An arginine on a target loop, able to offer a charge, a long aliphatic stem and backbone hydrogen bonds, is the most distinctive residue of this site. The target is a DUF427 domain-containing protein, possibly a single domain of it, and the binder is a nanobody. All structures and binding effects described here are inferred by computation, not observed.

Target sequence: MGVIIREKNSGTPLAEAVAGRGLLTYEGNLYYDSRLVNHQVLRMSDRTYTCPFKGTCRWVDFVDPQGQLVQDVAWVYADPKTGHEAIKDRFGFYAGSRGATRQDDPR

Starting nanobody: QVQLVESGGGLVQSGDSLRLSCTASGRISSNYIMGWYRQAPGKRRELVADITSFGNIEYADSVKGRFTISRDNTKDTVYLQMNSLKPEDTAVYYCNAIDIESGEEYWGKGTQVTVSS

Here is the predicted structure of the unmutated complex.
């Protein structure tokens, strides 16, 4: 069963995985192995968010080939706090249709 | 149903090059992972290289710098260029594809690569 994250307006795939192969569901959100994301349309930003439990993540933006920008489509914890190592360097996305992305579960 | 058709294996000398190709026949989605595994006698099958539909690549450490995987986006075809071959590379090489949208995994029948010293 595949799980695909798309940018909501364009439908552009941002991440793709078969369940149990590079995709982790963690605290209600989806975390993809870095090799499974569409780096050509994703740009790491300097904006951060600090979770008191997981640590500090950096937000990731979507940039289409025409240069259109959609902010905060994903996030990355490069140095998560102790106990949260499973999400280190993975690209986190909201589950479902939330914010700037939507989750496709095609079967 | 998808069939994977491999070509390019053979018998070569140490230091030679070979190029493997694998084409998915049938309908595979635009979201997939394709690549190569190999199995030597008495050993388990191991990843050699794969490439995602986004173009992201992984190599086994033992082949980095010598092997190059590439993809023809228009043909559902993946290539493995194998340079500086060593006897340790002797194995049956299997094409693999994972269709993310269907969740189906496909394997080729394998092609023998034999590297003599």

Numbering is sequential along each chain and follows no antibody scheme. Mutations are always in the binder, and each candidate is compared with its parent, the best design so far.

At the start, the binder's CDR2 meets the target loop around that arginine, R35, and reaches a neighbouring strand bearing E16. CDR1 also meets E16, while CDR3 lies against the target's N-terminal strand and R21.

## Candidate 1

With Y32A + N56V in place, the binder is predicted to bind far worse. In the parent, Y32 of CDR1 only grazes target E16, whereas N56 of CDR2 rests against target R35 and hydrogen-bonds to the backbone of R35 and V37. Valine has no side-chain group for such bonds, a likely cost, although the candidate yields no reliable binding geometry.

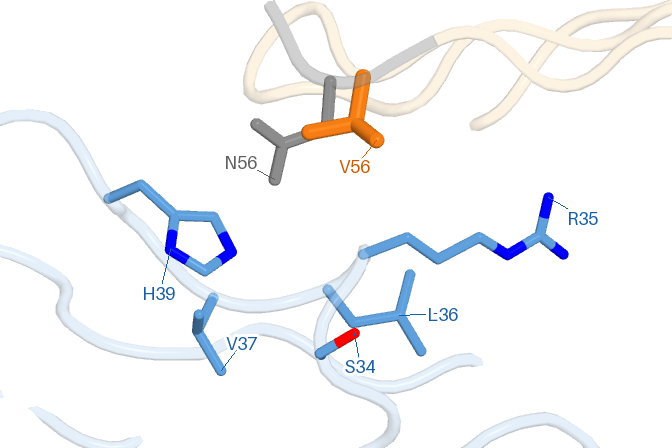
N56V beside target R35, L36 and V37, with the old side chain gray, the new one orange and target residues blue. Each close-up shows one of several predicted models, with close polar atoms joined by dashes; the text counts only contacts that most of the models share.

## Candidate 2

Carrying S53G + F54L, the binder is severely impaired in predicted binding. In the parent's CDR2, S53 hydrogen-bonds to target E16, and F54 nestles between target P13–E16 and L36–N38. Glycine removes the hydroxyl and leucine replaces the broad ring, either of which could explain why the complex cannot be modelled with confidence.

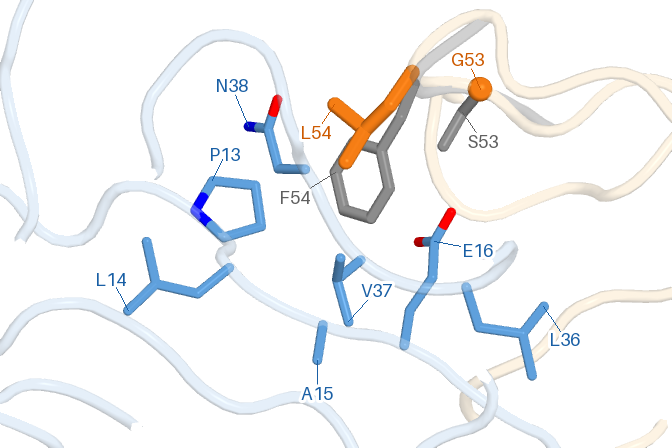
F54L and S53G laid onto the parent's pose, near target P13–E16 and L36–N38.

## Candidate 3

After N31A + S53T + F54L + N56S, the computed affinity is much lower, and the binder's placement is uncertain. N31 of CDR1 originally touches target I4 and hydrogen-bonds to E16, a bond its replacement cannot make. Threonine and serine keep CDR2 polar but alter its shape, and the F54 ring is again missing. The effects cannot be separated.

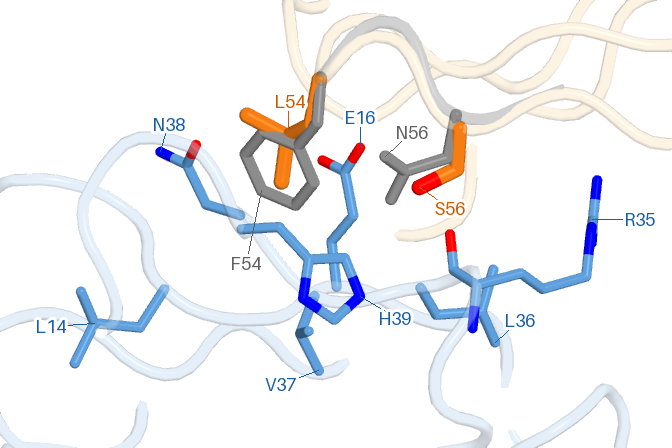
F54L and N56S laid onto the parent's pose, near target E16 and R35–H39.

## Candidate 4

Binding after N31R + F54V + I98Y + G103Y is modelled as far worse than the parent's, with no dependable pose. Valine probably underfills the space held by F54. The other mutations add bulk where N31 meets target E16 and where, in CDR3, I98 leans on target R21 and G103 skims M1.

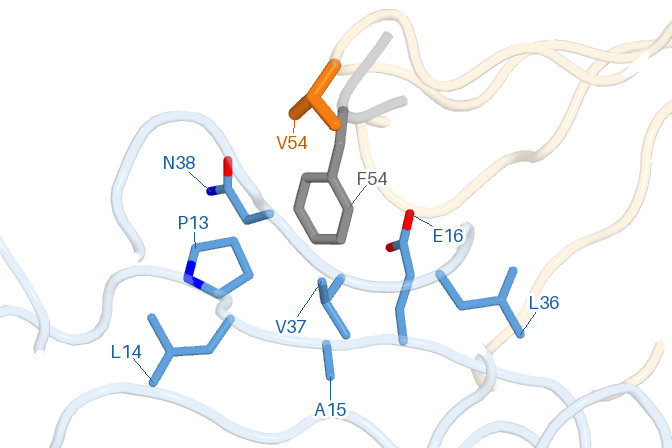
F54V laid onto the parent's pose, among target P13–E16 and L36–N38.

## Candidate 5

With Y32E + N56M + E58G + G103Y, the binder is expected to bind much more weakly, and its position is unresolved. The mutations remove the N56 amide and the salt bridge from binder E58 to target R35. They may also bring an acid near target E16 and crowd M1 with a tyrosine.

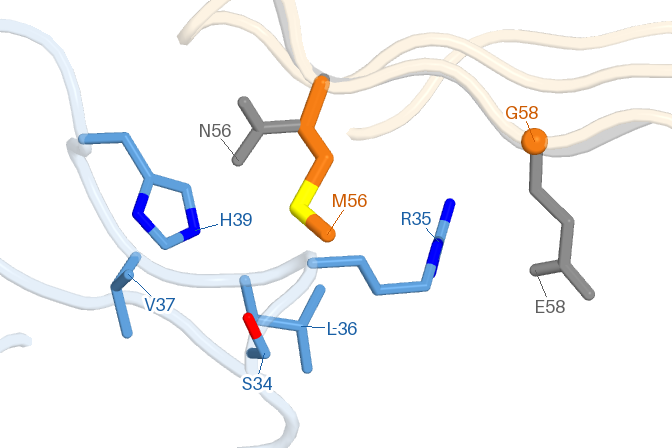
N56M and E58G laid onto the parent's pose, beside target S34–V37 and H39.

## Candidate 6

Carrying E58Y + I100V, the binder is impaired in modelled binding and has no trustworthy pose. Tyrosine cannot keep the salt bridge to target R35. In the parent's CDR3, I100 forms a backbone hydrogen bond with target G2 and covers I4, E16 and A17, a patch that the shorter valine may fill less well.

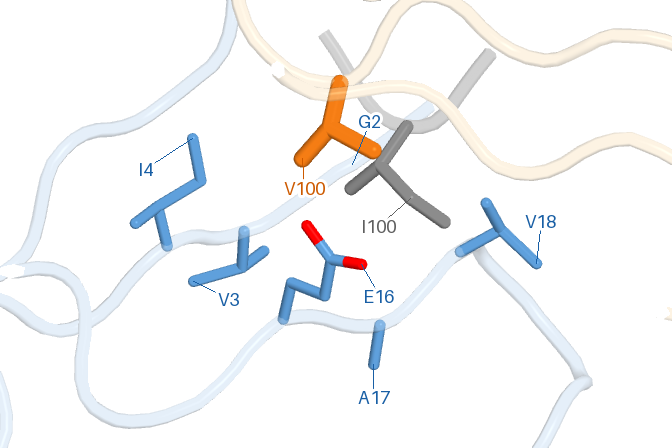
I100V beside target G2, I4, E16 and A17.

## Candidate 7

After Y32L + I33F, the predicted affinity is higher. Where I33 of CDR1 only brushes target L36, F33 lies against both L36 and E16, so the larger ring plausibly fills spare room. L32 makes no lasting contact, and binder N31 and E101 lose touch with target I4. The pair is carried forward in the new parent.

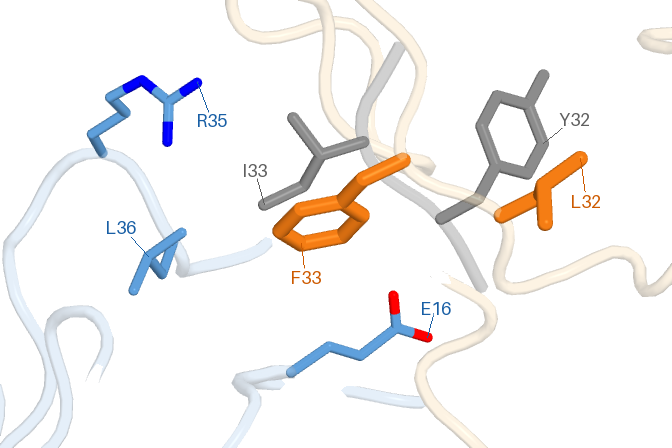
I33F and Y32L near target E16, R35 and L36.

## Candidate 8

Binding after S53Y + F54I + N56F + E58Y is computed to be far worse than the parent's, with no convincing geometry. These CDR2 mutations replace the polar partners of target E16 and R35 with bulky rings and remove the ring at 54. Lost hydrogen bonds and poor fit could both contribute.

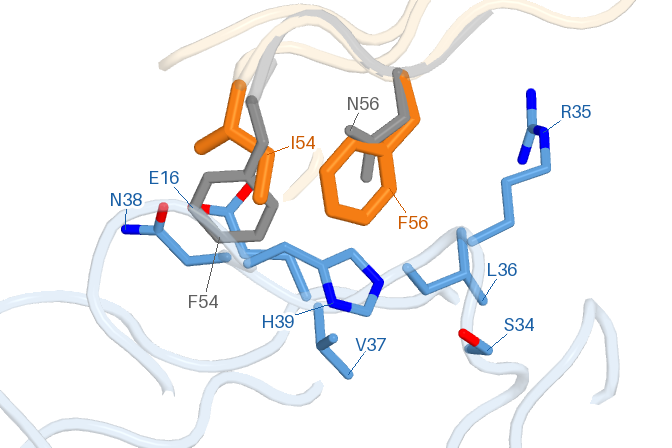
F54I and N56F laid onto the parent's pose, near target E16 and S34–H39.

## Candidate 9

With D50E + S53R in place, predicted binding is far weaker, and no reliable complex emerges. In the parent's CDR2, D50 forms a salt bridge with target R35 and S53 bonds to E16. Both replacements suit those partners in charge, but both are longer, so the trouble may be geometric.

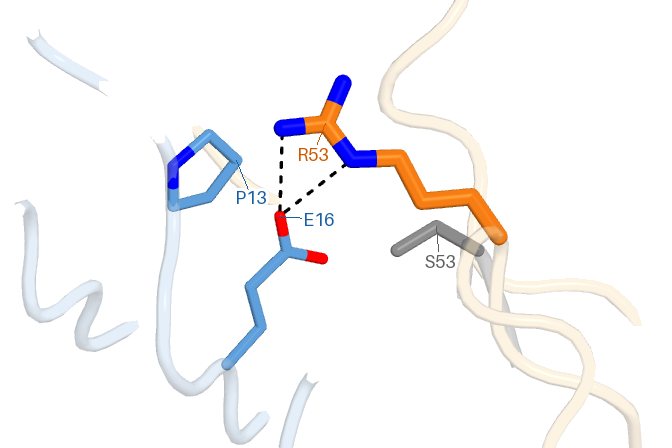
S53R near target P13 and E16.

## Candidate 10

Carrying I98D + I100M + S102L + E105Q, the binder is predicted to be greatly impaired and cannot be placed confidently. Within CDR3, the mutations remove the nonpolar contact of I98 and the salt bridge of E105, both with target R21. They also put a flexible methionine over target I4 and enlarge residue 102 near M1. No single cause stands out.

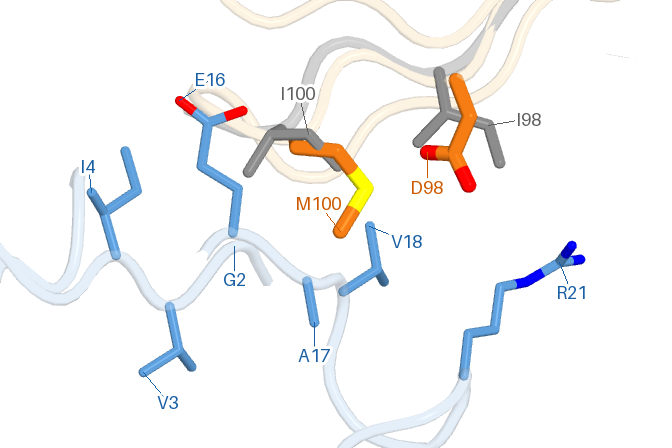
I100M and I98D laid onto the parent's pose, near target G2–I4, E16–V18 and R21.

## Candidate 11

After N31L + E58A + I100L + E101A, the modelled affinity is higher. L100 keeps the backbone bond and contacts of isoleucine and adds contacts with target G2 and P106. A101 touches P106, as E101 does in the parent. Binder L32 now settles against target E16, A17 and L36, while F33 leaves E16.

Better nonpolar packing appears to outweigh the loss of the hydrogen bond from N31 to target E16 and the salt bridge from E58 to target R35, though no mutation can be credited alone. All four are kept.

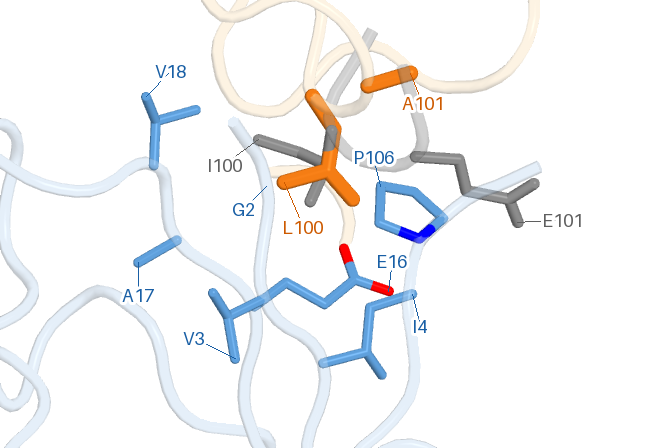
I100L and E101A near target G2, I4, E16, A17 and P106.

## Candidate 12

Binding after N56S + G103P is predicted to be much worse than the parent's. S56 still hydrogen-bonds to target R35 but loses the asparagine's bonds to the backbone of R35 and V37, while binder T52 gains contacts with R35 and L36. P103 skims target M1 instead of V18 and R21. The shorter reach at 56 or a stiffened CDR3 could be responsible.

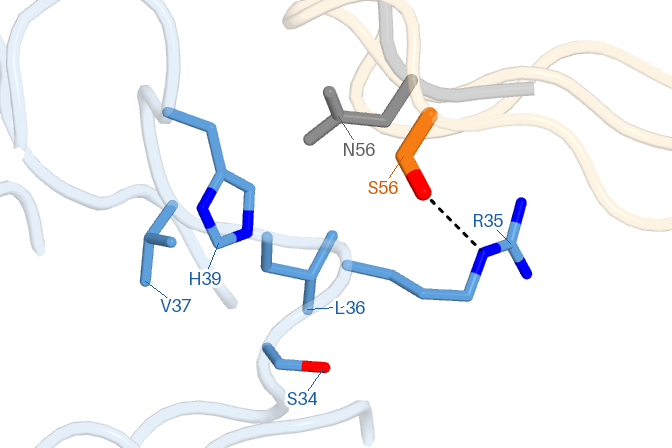
N56S beside target R35, L36 and V37.

## Candidate 13

With L32D + S53G, the binder is expected to bind worse. D32 exchanges the leucine's packing against target E16, A17 and L36 for a negative charge close to E16, and G53 gives up the hydrogen bond to that same glutamate. Repulsion and a lost donor are plausible causes. Binder N56 also loses a backbone bond to target R35, and A101 leaves P106.

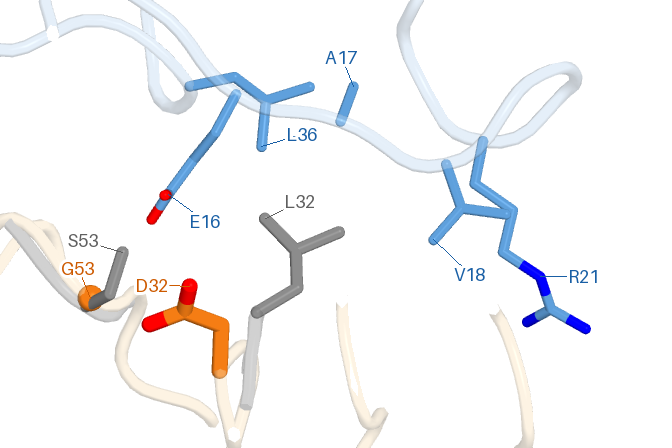
L32D and S53G near target E16, A17 and L36.

## Candidate 14

Carrying F33W + I51Q + F54W + E105Y, the binder is strongly impaired in computed binding, with no settled pose. Tryptophan may be too large at 33, against target L36, or at 54, between the target's strand and loop. Y105 cannot keep the salt bridge to target R21, while the parent's I51 has little contact with R35 to lose.

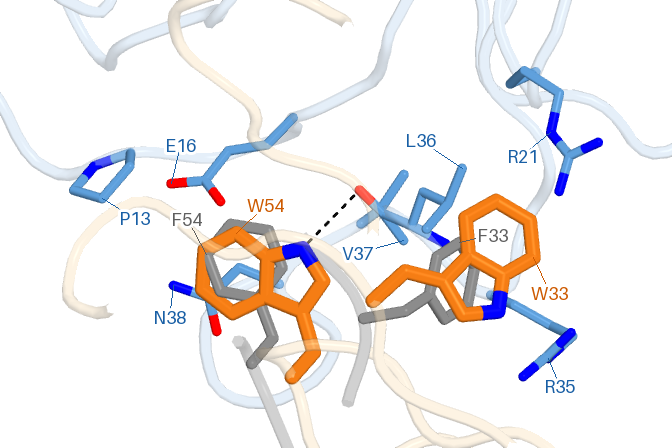
F54W and F33W near target P13, E16 and R35–N38.

## Candidate 15

After D50W + A58Q, the predicted affinity is lower. W50 lies against target R35 but forfeits the salt bridge, and Q58, like alanine, only grazes R35. Binder S102 gains a backbone bond with target M1, but L32 leaves L36 and N56 loses a backbone bond to R35. Stacking seems a poor substitute for the charge pair.

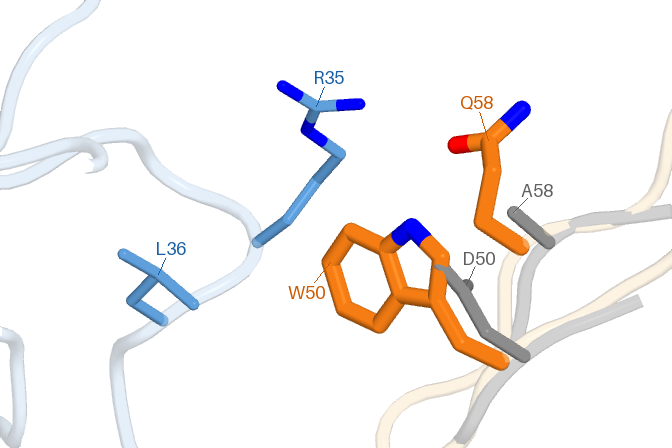
D50W and A58Q beside target R35 and L36.

## Candidate 16

Binding after I57P + D99L is modelled as better than the parent's. Residue 57 of CDR2 stays at the fringe of target R35, and residue 99 of CDR3 at the fringe of V18, so their own contacts do not explain the gain. Elsewhere, binder D50 and T52 gain hydrogen bonds to R35 that involve backbone atoms, and L32 reaches V18, although E105 loses its salt bridge to target R21. The mutations may help by shaping the loops, and both pass to the new parent.

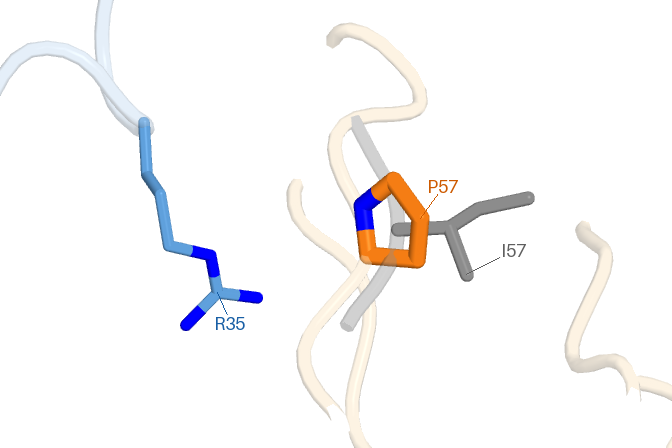
I57P beside target R35.

## Candidate 17

With P57Q + G103P in place, the binder is predicted to bind far worse. Q57 remains peripheral to target R35, and P103 loses the glycine's light touch on V18. The added bonds from binder D50 and T52 to R35 disappear, as does a backbone bond between A101 and target G2. Renewed contacts of L100 with G2 and E105 with R21 do not compensate. Altered loop conformations are a plausible cause.

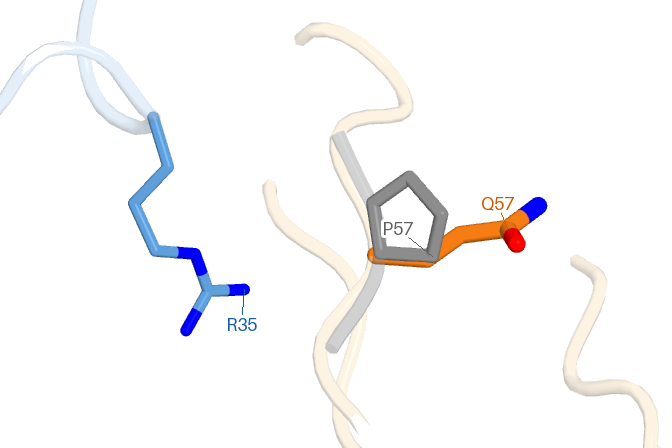
P57Q beside target R35.

## What the predictions favor

The best design overall is candidate 16, which carries N31L + Y32L + I33F + I57P + E58A + D99L + I100L + E101A. It is predicted to bind far better than the starting nanobody, and its interface is modelled with confidence.

Final nanobody: QVQLVESGGGLVQSGDSLRLSCTASGRISSLLFMGWYRQAPGKRRELVADITSFGNPAYADSVKGRFTISRDNTKDTVYLQMNSLKPEDTAVYYCNAILLASGEEYWGKGTQVTVSS

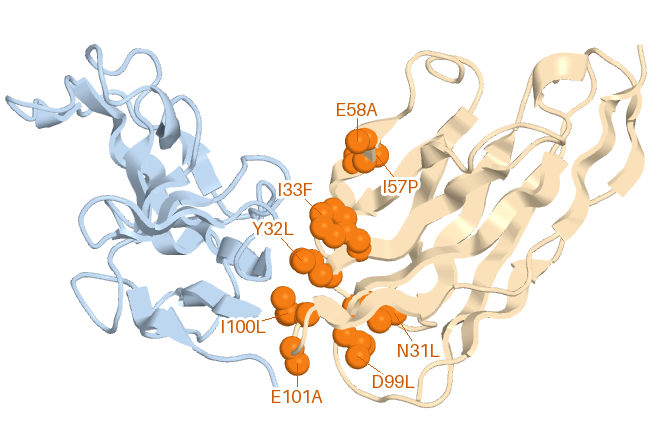
The final complex, with the target pale blue, the binder pale orange and side chains that differ from the start as orange spheres.

The predictions favor a closely fitted, largely polar CDR2. Binder D50 supplies a short acid for target R35, T52 and N56 hydrogen-bond to the backbone of the R35 loop, and S53 offers a small hydroxyl to E16. F54 bridges target P13–E16 and L36–N38. Every candidate that replaces D50, S53, F54 or N56 fares worse, though always with other mutations present.

Around this core, they favor nonpolar side chains: binder L32 against target E16–V18, F33 against L36, I98 against R21, and L100 over I4, E16, A17 and P106. The backbones of L100 and A101 pair with target G2. The salt bridges from binder E58 and E105 appear dispensable, and proline at 57 with leucine at 99 seems to help indirectly.

The predictions argue against an acid at binder position 32 near target E16, a smaller or larger residue in place of F54, bulky replacements for the polar residues of the CDR2 core, and proline or tyrosine in place of G103.